User: The target is a HIT domain-containing protein from Entomoplasmatales.

Target sequence: MLKKDCLFCQIINGEVPSSKVYENEYVYAFLDIFPNSDGHTLVIPKLHSDYFSDTEDLYLAEVAKASKLIANRIYDTLKPKGINYIINEKEEAFQQVFHYHMHVIPKYHRQEGYNFNINPNDDLTSLDEIKNKIAIK

Starting antibody Fv, numbered sequentially along each chain (H: heavy, L: light, target residues unprefixed): VH: QVQLVQSGAEVKKPGASVKVSCKASGYTFTSYNIVWVRQAPGQGLEWMGDLQPYNGKTFYSENFKGRVTMTRDTSTSTVYMELSSLRSEDTAVYYCARPLYKRLGLKHWGQGTLVTVSS VL: DIQMTQSPSSLSASVGDRVTITCQASQDVPYALSWYQQKPGKAPKLLIYYLTTLEDGVPSRFSGSGSGQDYTLTISSLQPEDFATYYCLQGSPKSWTFGQGTKLEIK

Computed backbone of the complex, before any changes:
């Protein structure tokens, strides 16, 4: 189901232009217009869901398969040294468009393009306590 | 309801500095850039620079590089724009704004802060 | 940086007229163009982003089009409340660039 006020749904529906990289029955993939690196691609399900955690399993699998296909094409053509695959879920994790999307971000040099910061937290909960809360039986 | 509330009007002499604040509310402050734009009387809109609140990184317009400093305080969800070595042509309304997504468009605007540099 | 040339600088039209305002970029600006309306004494209001997408609450008489370096804002049937100054804005990875503005007067 496409959502009329979603920019990414409008891209899928052809109402708004994009630089399409790949499309099949389940997924649409296009270049990010503010790329972190050459070949920075967004891979999205055609069925609207706000988050990774809300997306139907079929569409999760199809996005993953399309991301792999696109990554191999990027390796063959653009020759990056590696690729980061990023999913941001909700605002605090830097999501700004609420239509699930996988970032495929080529990495050419370690200090260029996508970089992350690690801010250590000295007050972490014990592993046993966290395991007891989140383990799935 | 995203809101950007700016500090009040300022009157300055040539050579002084001005620091304008922009307090954000109604969204996760660190998730979106803040953009500063000014407008001299009877003139168009002019981009000054951006600030990324989560890491403090800035991008300045070449027209203001060396005179503008943008900072933030994440504990108060506030961004600051300081313009130094003021001249009479710096008399303008100064706006902060928040984009939709990166540099796609400026959806939310502060009310504006008039800075008058009297000669 | 990208230069944005907006035209005309001013124009007069009657209620009900179709009005076209253009912006020309100094280089290709894929999809990162937006349009704003500004009334005297107020902050600009976003009308259109991503070339053609209407912002919520913006009347359907406003439309955006264009490709490559040439972009157009169209008002299909002017209303009295459309008296304002209009700006295009281009976003790039490193910068923003406004057009010079178009003052629209309704007679």
């Amino acid at each position: 189901m496409l959502k009329k006020d979603c920019l990414f749904c409008q891209i899928i529906n052809g109402e708004v232009p994009s630089s399409k990289v790949y499309e099949n029955e389940y997924v649409y993939a296009f270049l990010d217009i503010f790329p972190n690196s050459d070949g920075h691609t967004l891979v999205i399900p055609k069925l609207h869901s706000d988050y990774f955690s809300d997306t139907e399993d079929l569409y999760l699998a199809e996005v993953a398969k399309a991301s792999k296909l696109i990554a191999n094409r990027i390796y063959d053509t653009l020759k990056p040294k590696g690729i980061n695959y990023i999913i941001n879920e909700k605002e605090e994790a830097f999501q700004q468009v609420f239509h699930y999307h996988m970032h495929v971000i080529p990495k050419y040099h370690r200090q260029e393009g996508y970089n992350f910061n690690i801010n250590p937290n000295d007050d972490l909960t014990s592993l046993d306590e966290i395991k007891n809360k989140i383990a799935i039986k | 309801q995203v809101q950007l509330v700016q500090s009040g009007a300022e009157v300055k002499k040539p050579g002084a500095s001005v620091k304008v604040s922009c307090k954000a509310s109604g969204y996760t402050f660190t998730s979106y850039n803040i953009v500063w734009v000014r407008q001299a009387p009877g003139q168009g809109l002019e981009w000054m620079g951006d600030l990324q609140p989560y890491n403090g990184k800035t991008f300045y317009s070449e027209n203001f590089k060396g005179r503008v400093t943008m900072t933030r305080d994440t504990s108060t969800s506030t961004v600051y724009m300081e313009l130094s070595s003021l001249r009479s042509e710096d008399t303008a309304v100064y706006y902060c704004a928040r984009p939709l997504y990166k540099r796609l468009g400026l959806k939310h605007w502060g009310q504006g802060t008039l800075v008058t540099v009297s000669s | 940086d990208i230069q944005m040339t907006q035209s005309p600088s001013s124009l007069s039209a009657s209620v009900g007229d179709r009005v076209t305002i253009t912006c020309q970029a100094s280089q290709d600006v894929p999809y990162a163009l937006s349009w704003y309306q500004q009334k005297p004494g107020k902050a600009p209001k976003l009308l259109i982003y991503y070339l053609t997408t209407l912002e919520d609450g913006v009347p359907s008489r406003f439309s955006g089009s264009g490709s490559g370096q040439d972009y157009t804002l169209t008002i299909s049937s002017l209303q009295p409340e459309d008296f304002a100054t209009y700006y295009c804005l281009q976003g790039s990875p490193k910068s923003w660039t406004f057009g010079q503005g178009t003052k629209l007067e309704i007679k």

Model: Every structure here is computed, and every verdict on binding comes from a prediction about the interface rather than a measurement.

User: What happens in the first trial, with H:Y54→N, H:K102→Y and L:Y31→F?

Model: The variant underperforms in silico, so the starting design remains the incumbent. Originally, H:Y54 rests against F94, H:K102 forms a salt bridge with D32 and hydrogen-bonds to the F34 backbone, and L:Y31 covers P17, S18 and I33. The variant cannot be placed reliably, and the three effects cannot be separated.

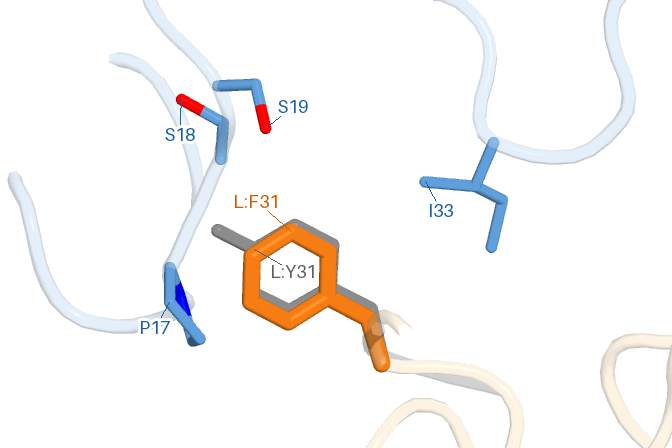
L:Y31→F near P17, S18, S19 and I33, with the old side chain gray, the new one orange and target residues blue. Throughout, dashed lines are the polar contacts of just the one model drawn; the text counts only contacts that most of the models share.

User: What about H:L104→Y with L:S92→Y?

Model: This is a poorer predicted binder, and neither replacement is kept. In the incumbent, H:L104 in CDR-H3 lies against F34, while L:S92 in CDR-L3 only grazes it. Two tyrosines may crowd that ring, but there is no dependable pose to check.

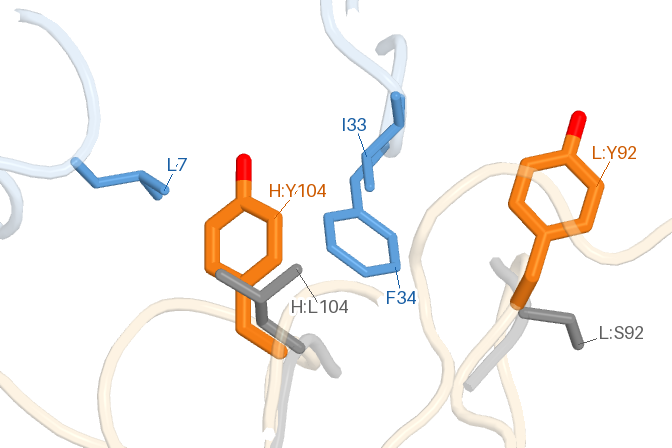
H:L104→Y and L:S92→Y near L7, I33 and F34.

User: And H:Y54→N alone?

Model: It underperforms in silico and is dropped. The CDR-H2 tyrosine offers F94 a broad aromatic surface, which a small, polar asparagine probably cannot match, although the new pose is uncertain. This replacement could also account for the first trial's loss.

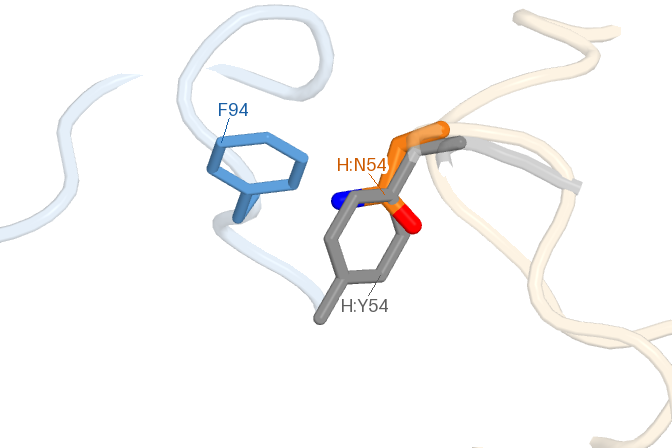
H:Y54→N beside F94.

User: How does L:G91→S fare?

Model: Predicted binding is essentially unchanged, and the incumbent stays. Glycine and serine both just brush F34 from CDR-L3, so a small side chain seems to fit. Elsewhere, H:T28 gains a hydrogen bond to E92, with no evident benefit.

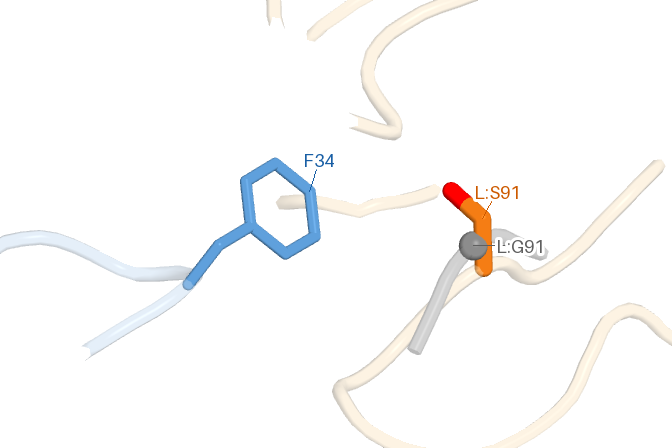
L:G91→S beside F34.

User: What do H:S31→D, H:Y32→L and L:Y31→L do?

Model: They make a far poorer predicted binder, which is discarded. In CDR-H1, H:S31 and H:Y32 both hydrogen-bond to E91 and contact Q96. Aspartate would bring negative charge near that glutamate, and leucine lacks the tyrosine hydroxyl. L:Y31 also gives up the ring that covers P17, S18 and I33. Any of these could matter, and the variant has no trustworthy pose.

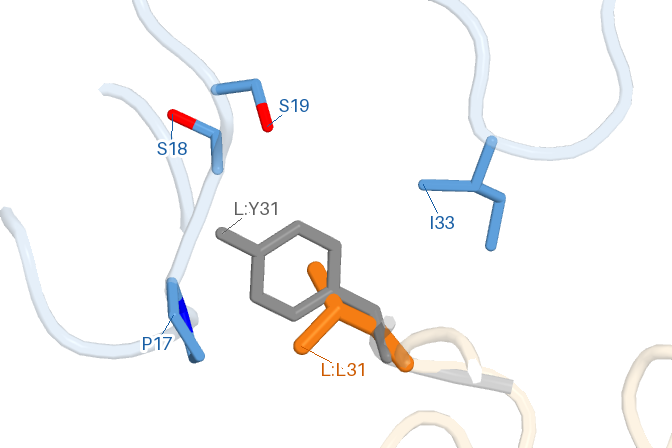
L:Y31→L near P17, S18, S19 and I33.

User: Suppose we combine H:L104→Y, L:P30→D and L:Y49→V.

Model: That set underperforms badly in silico, and the incumbent holds. L:P30 and the framework residue L:Y49 make only glancing contact with I33 and L7, respectively, but may support the neighboring loops. The leucine against F34 is again lost in a losing variant, though never alone, and the new binding geometry is unresolved.

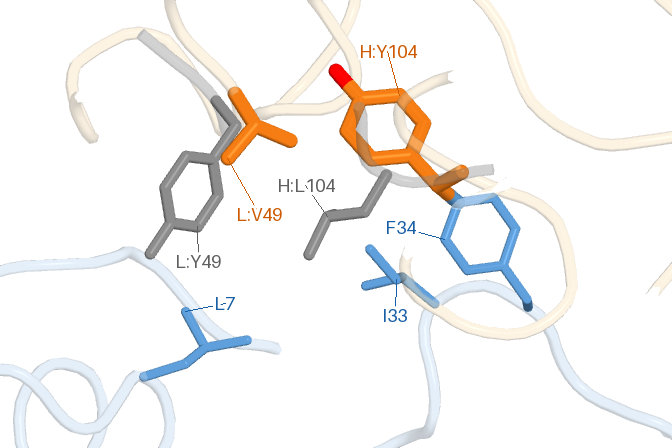
H:L104→Y and L:Y49→V near L7, I33 and F34.

User: What comes of H:K57→N, H:K102→Y and L:T53→V?

Model: This variant outperforms the starting design in silico and becomes the incumbent. H:Y102 gives up the lysine's salt bridge to D32 and hydrogen bond to F34, but still lies against F34 and hydrogen-bonds to Q96 through its own backbone. L:V53 trades a hydrogen bond to Q10 for nonpolar contact with V16. Neither residue at H:57 holds any lasting target contact.

Elsewhere, H:Y101 reaches L7 and L:P93 reaches F34, while L:Y50 loses I11. Nonpolar packing may suit this surface better than the lost polar bonds, but no single replacement can take the credit.

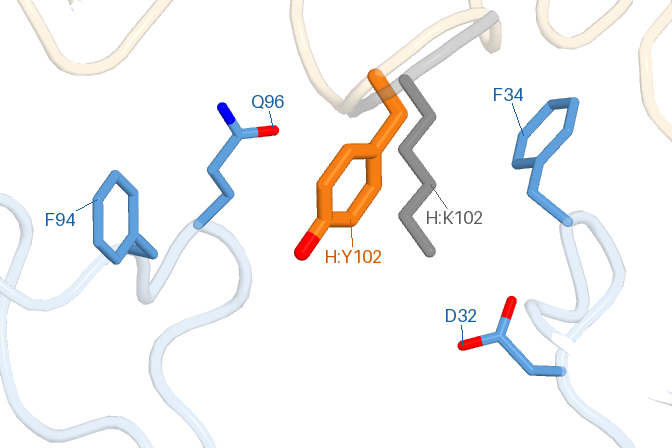
H:K102→Y near D32, F34, F94 and Q96.

User: From there, what about H:T30→G, H:Y102→S and H:L104→Y?

Model: The result is a much poorer predicted binder, so none is carried forward. H:T30 only skims E92, whereas H:Y102 packs against F34 and H:L104 now meets both I33 and F34. Shrinking one and enlarging the other plausibly spoils the fit around F34, though the model settles on no clear pose.

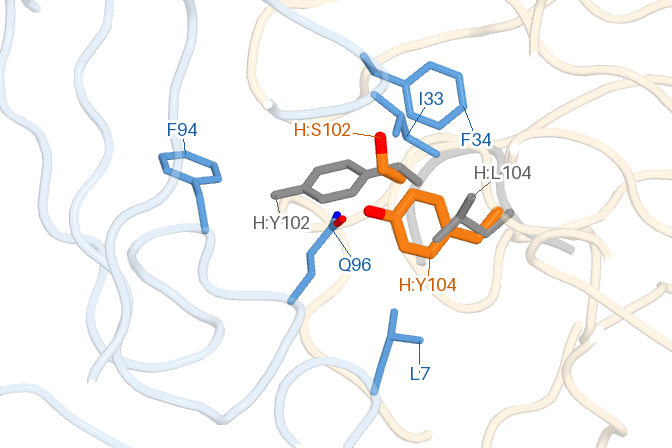
H:L104→Y and H:Y102→S near L7, I33, F34, F94 and Q96.

User: How about H:L100→K, H:Y102→G and L:V53→T?

Model: Together they underperform by a wide margin in silico and are set aside. Glycine removes the ring beside F34, threonine puts a hydroxyl back near V16, and lysine adds charge at a CDR-H3 position with no regular target contact. Without a credible pose, the cause stays open.

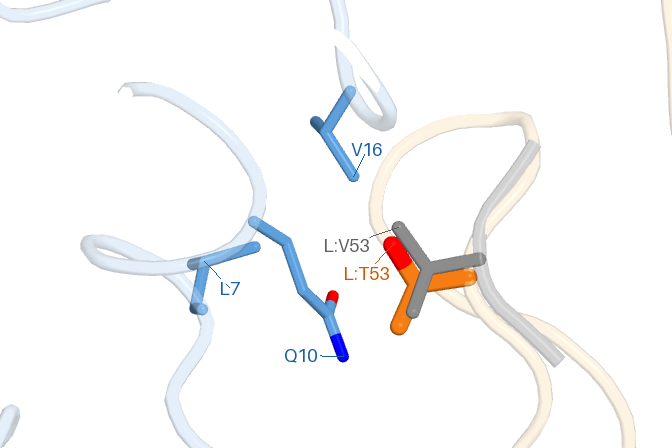
L:V53→T near L7, Q10 and V16.

User: What does L:Y50→S do by itself?

Model: It yields a far poorer predicted binder, so the tyrosine stays. From CDR-L2, L:Y50 spans L7, V16 and I33 and hydrogen-bonds to the P17 backbone. Serine keeps a hydroxyl but lacks the reach and nonpolar surface. Its pose is uncertain, but this isolated loss suggests that the tyrosine is an anchor.

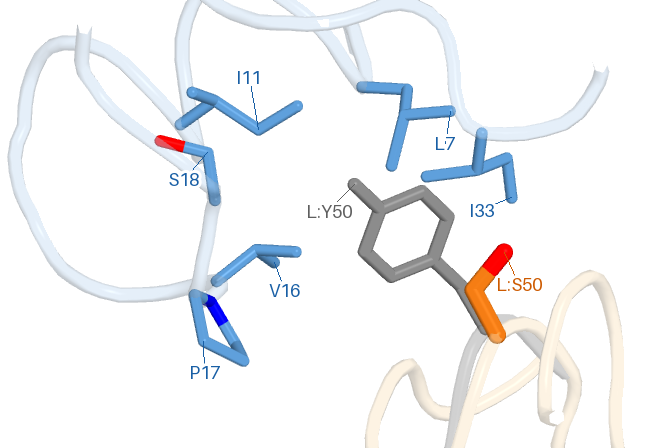
L:Y50→S, laid onto the earlier design's pose, near L7, I11, V16, P17, S18 and I33.

User: And H:T28→V?

Model: It outperforms the incumbent in silico and takes its place. This CDR-H1 threonine hydrogen-bonds to E91 and leans on E92. Valine, similar in shape, packs against both and hydrogen-bonds to E91 through its backbone. Glutamate has a nonpolar stem below its charged tip, so closer packing may explain the gain.

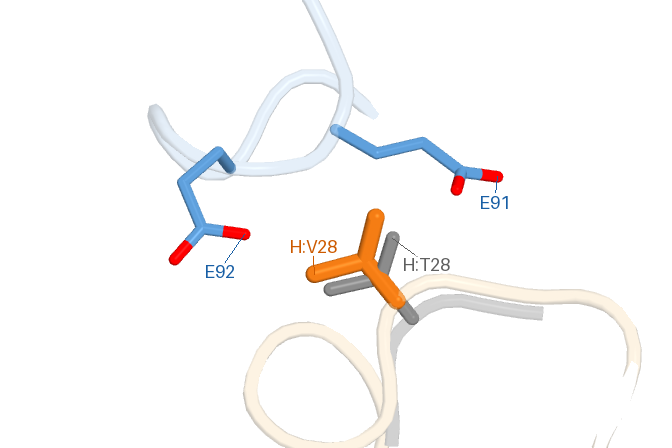
H:T28→V beside E91 and E92.

User: What follows from H:Y27→D with H:V28→N?

Model: The pair roughly ties with the incumbent in silico and is not adopted. H:D27 loses the tyrosine's faint contact with E91, and H:N28 exchanges the valine's contacts for a hydrogen bond to E92. Elsewhere, L:Y31 gains a hydrogen bond to S19 and L:Y50 regains I11, while H:S31 loses its bond to Q96 and H:L104 leaves I33. These shifts may cancel, and H:28 apparently need not be nonpolar.

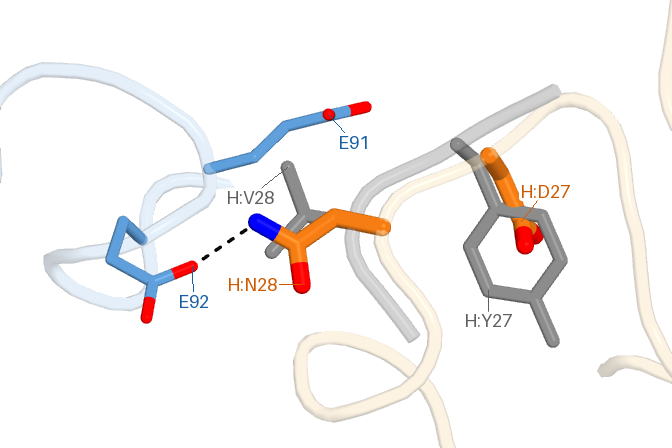
H:V28→N and H:Y27→D near E91 and E92.

User: What about L:T52→V with L:G91→S?

Model: This is a better predicted binder, and it becomes the incumbent. In CDR-L2, valine settles against P17, which threonine hardly reaches. L:S91 still only brushes F34, and L:P93 loses its contact there. Since L:G91→S alone is neutral on the starting design, valine against the nonpolar proline ring is the likelier cause, although it is not tested alone.

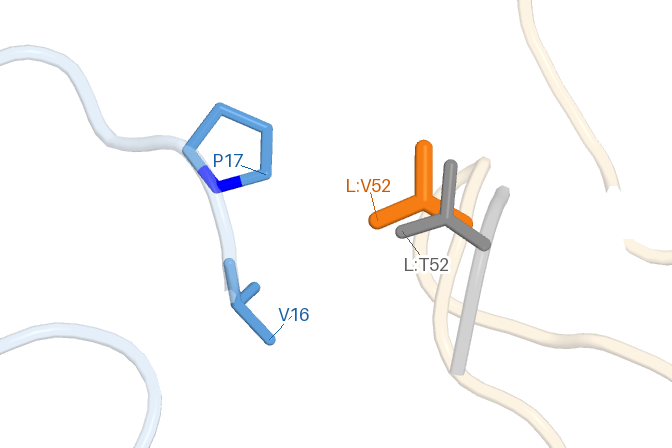
L:T52→V near V16 and P17.

User: And H:S31→R, H:Y54→F and L:S91→E?

Model: The variant underperforms heavily in silico and is rejected. H:R31 forms salt bridges with E91 and E92, but the serine's hydrogen bond to the E91 backbone disappears. H:V28 also stops packing against both glutamates, and H:Y32 against E91. H:F54 still meets F94, L:E91 puts a charge at the edge of F34, and L:Y31 gains a bond to the S18 backbone. Arginine may displace its neighbors, or the glutamate may be poorly accommodated; the trial cannot distinguish these.

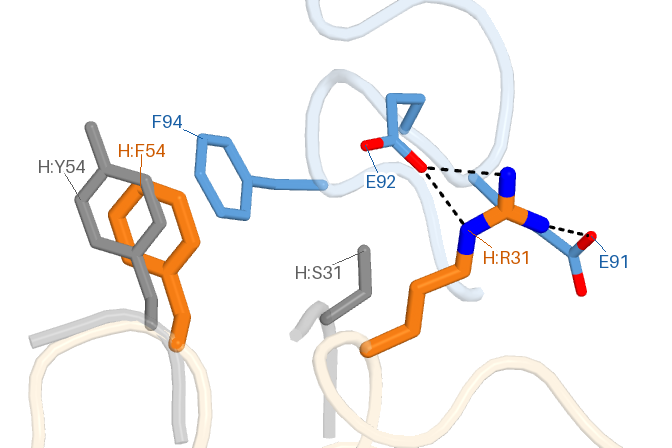
H:S31→R and H:Y54→F near E91, E92 and F94.

User: Which design is best overall, and what does this target want?

Model: The best carries H:T28→V, H:K57→N, H:K102→Y, L:T52→V, L:T53→V and L:G91→S. It is a far better predicted binder than the start, with moderate confidence in its modelled interface.

Final sequences: VH: QVQLVQSGAEVKKPGASVKVSCKASGYVFTSYNIVWVRQAPGQGLEWMGDLQPYNGNTFYSENFKGRVTMTRDTSTSTVYMELSSLRSEDTAVYYCARPLYYRLGLKHWGQGTLVTVSS VL: DIQMTQSPSSLSASVGDRVTITCQASQDVPYALSWYQQKPGKAPKLLIYYLVVLEDGVPSRFSGSGSGQDYTLTISSLQPEDFATYYCLQSSPKSWTFGQGTKLEIK

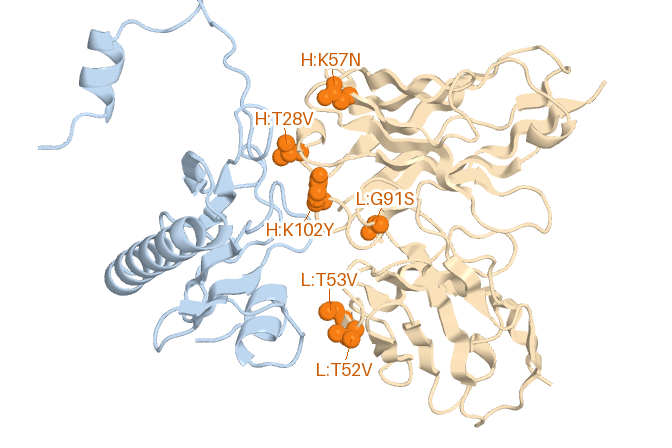
The whole final complex, with the target pale blue, the binder pale orange and side chains that differ from the start as orange spheres.

The predictions favor aromatic and compact nonpolar side chains against the target's hydrophobic residues. The clearest evidence is for tyrosine at L:50, spanning L7, I11, V16 and I33, and at H:54, against F94; a small polar residue does worse at each. Valines at L:52 and L:53 cover P17 and V16, while H:Y102 and H:L104 flank F34, though their support comes from combined replacements. H:Y101 against L7, Q96 and V97, and L:Y31 against P17, S18 and I33, extend that packing.

Around E91 and E92, the predictions favor valine over threonine at H:28, with H:S31 and H:Y32 retained for hydrogen bonding. More tentatively, they argue against charge at H:31 or L:91, a tiny residue at H:102 and tyrosine at H:104. Salt bridges are no guarantee here: one variant improves in silico while losing one, and another falls far behind while gaining them.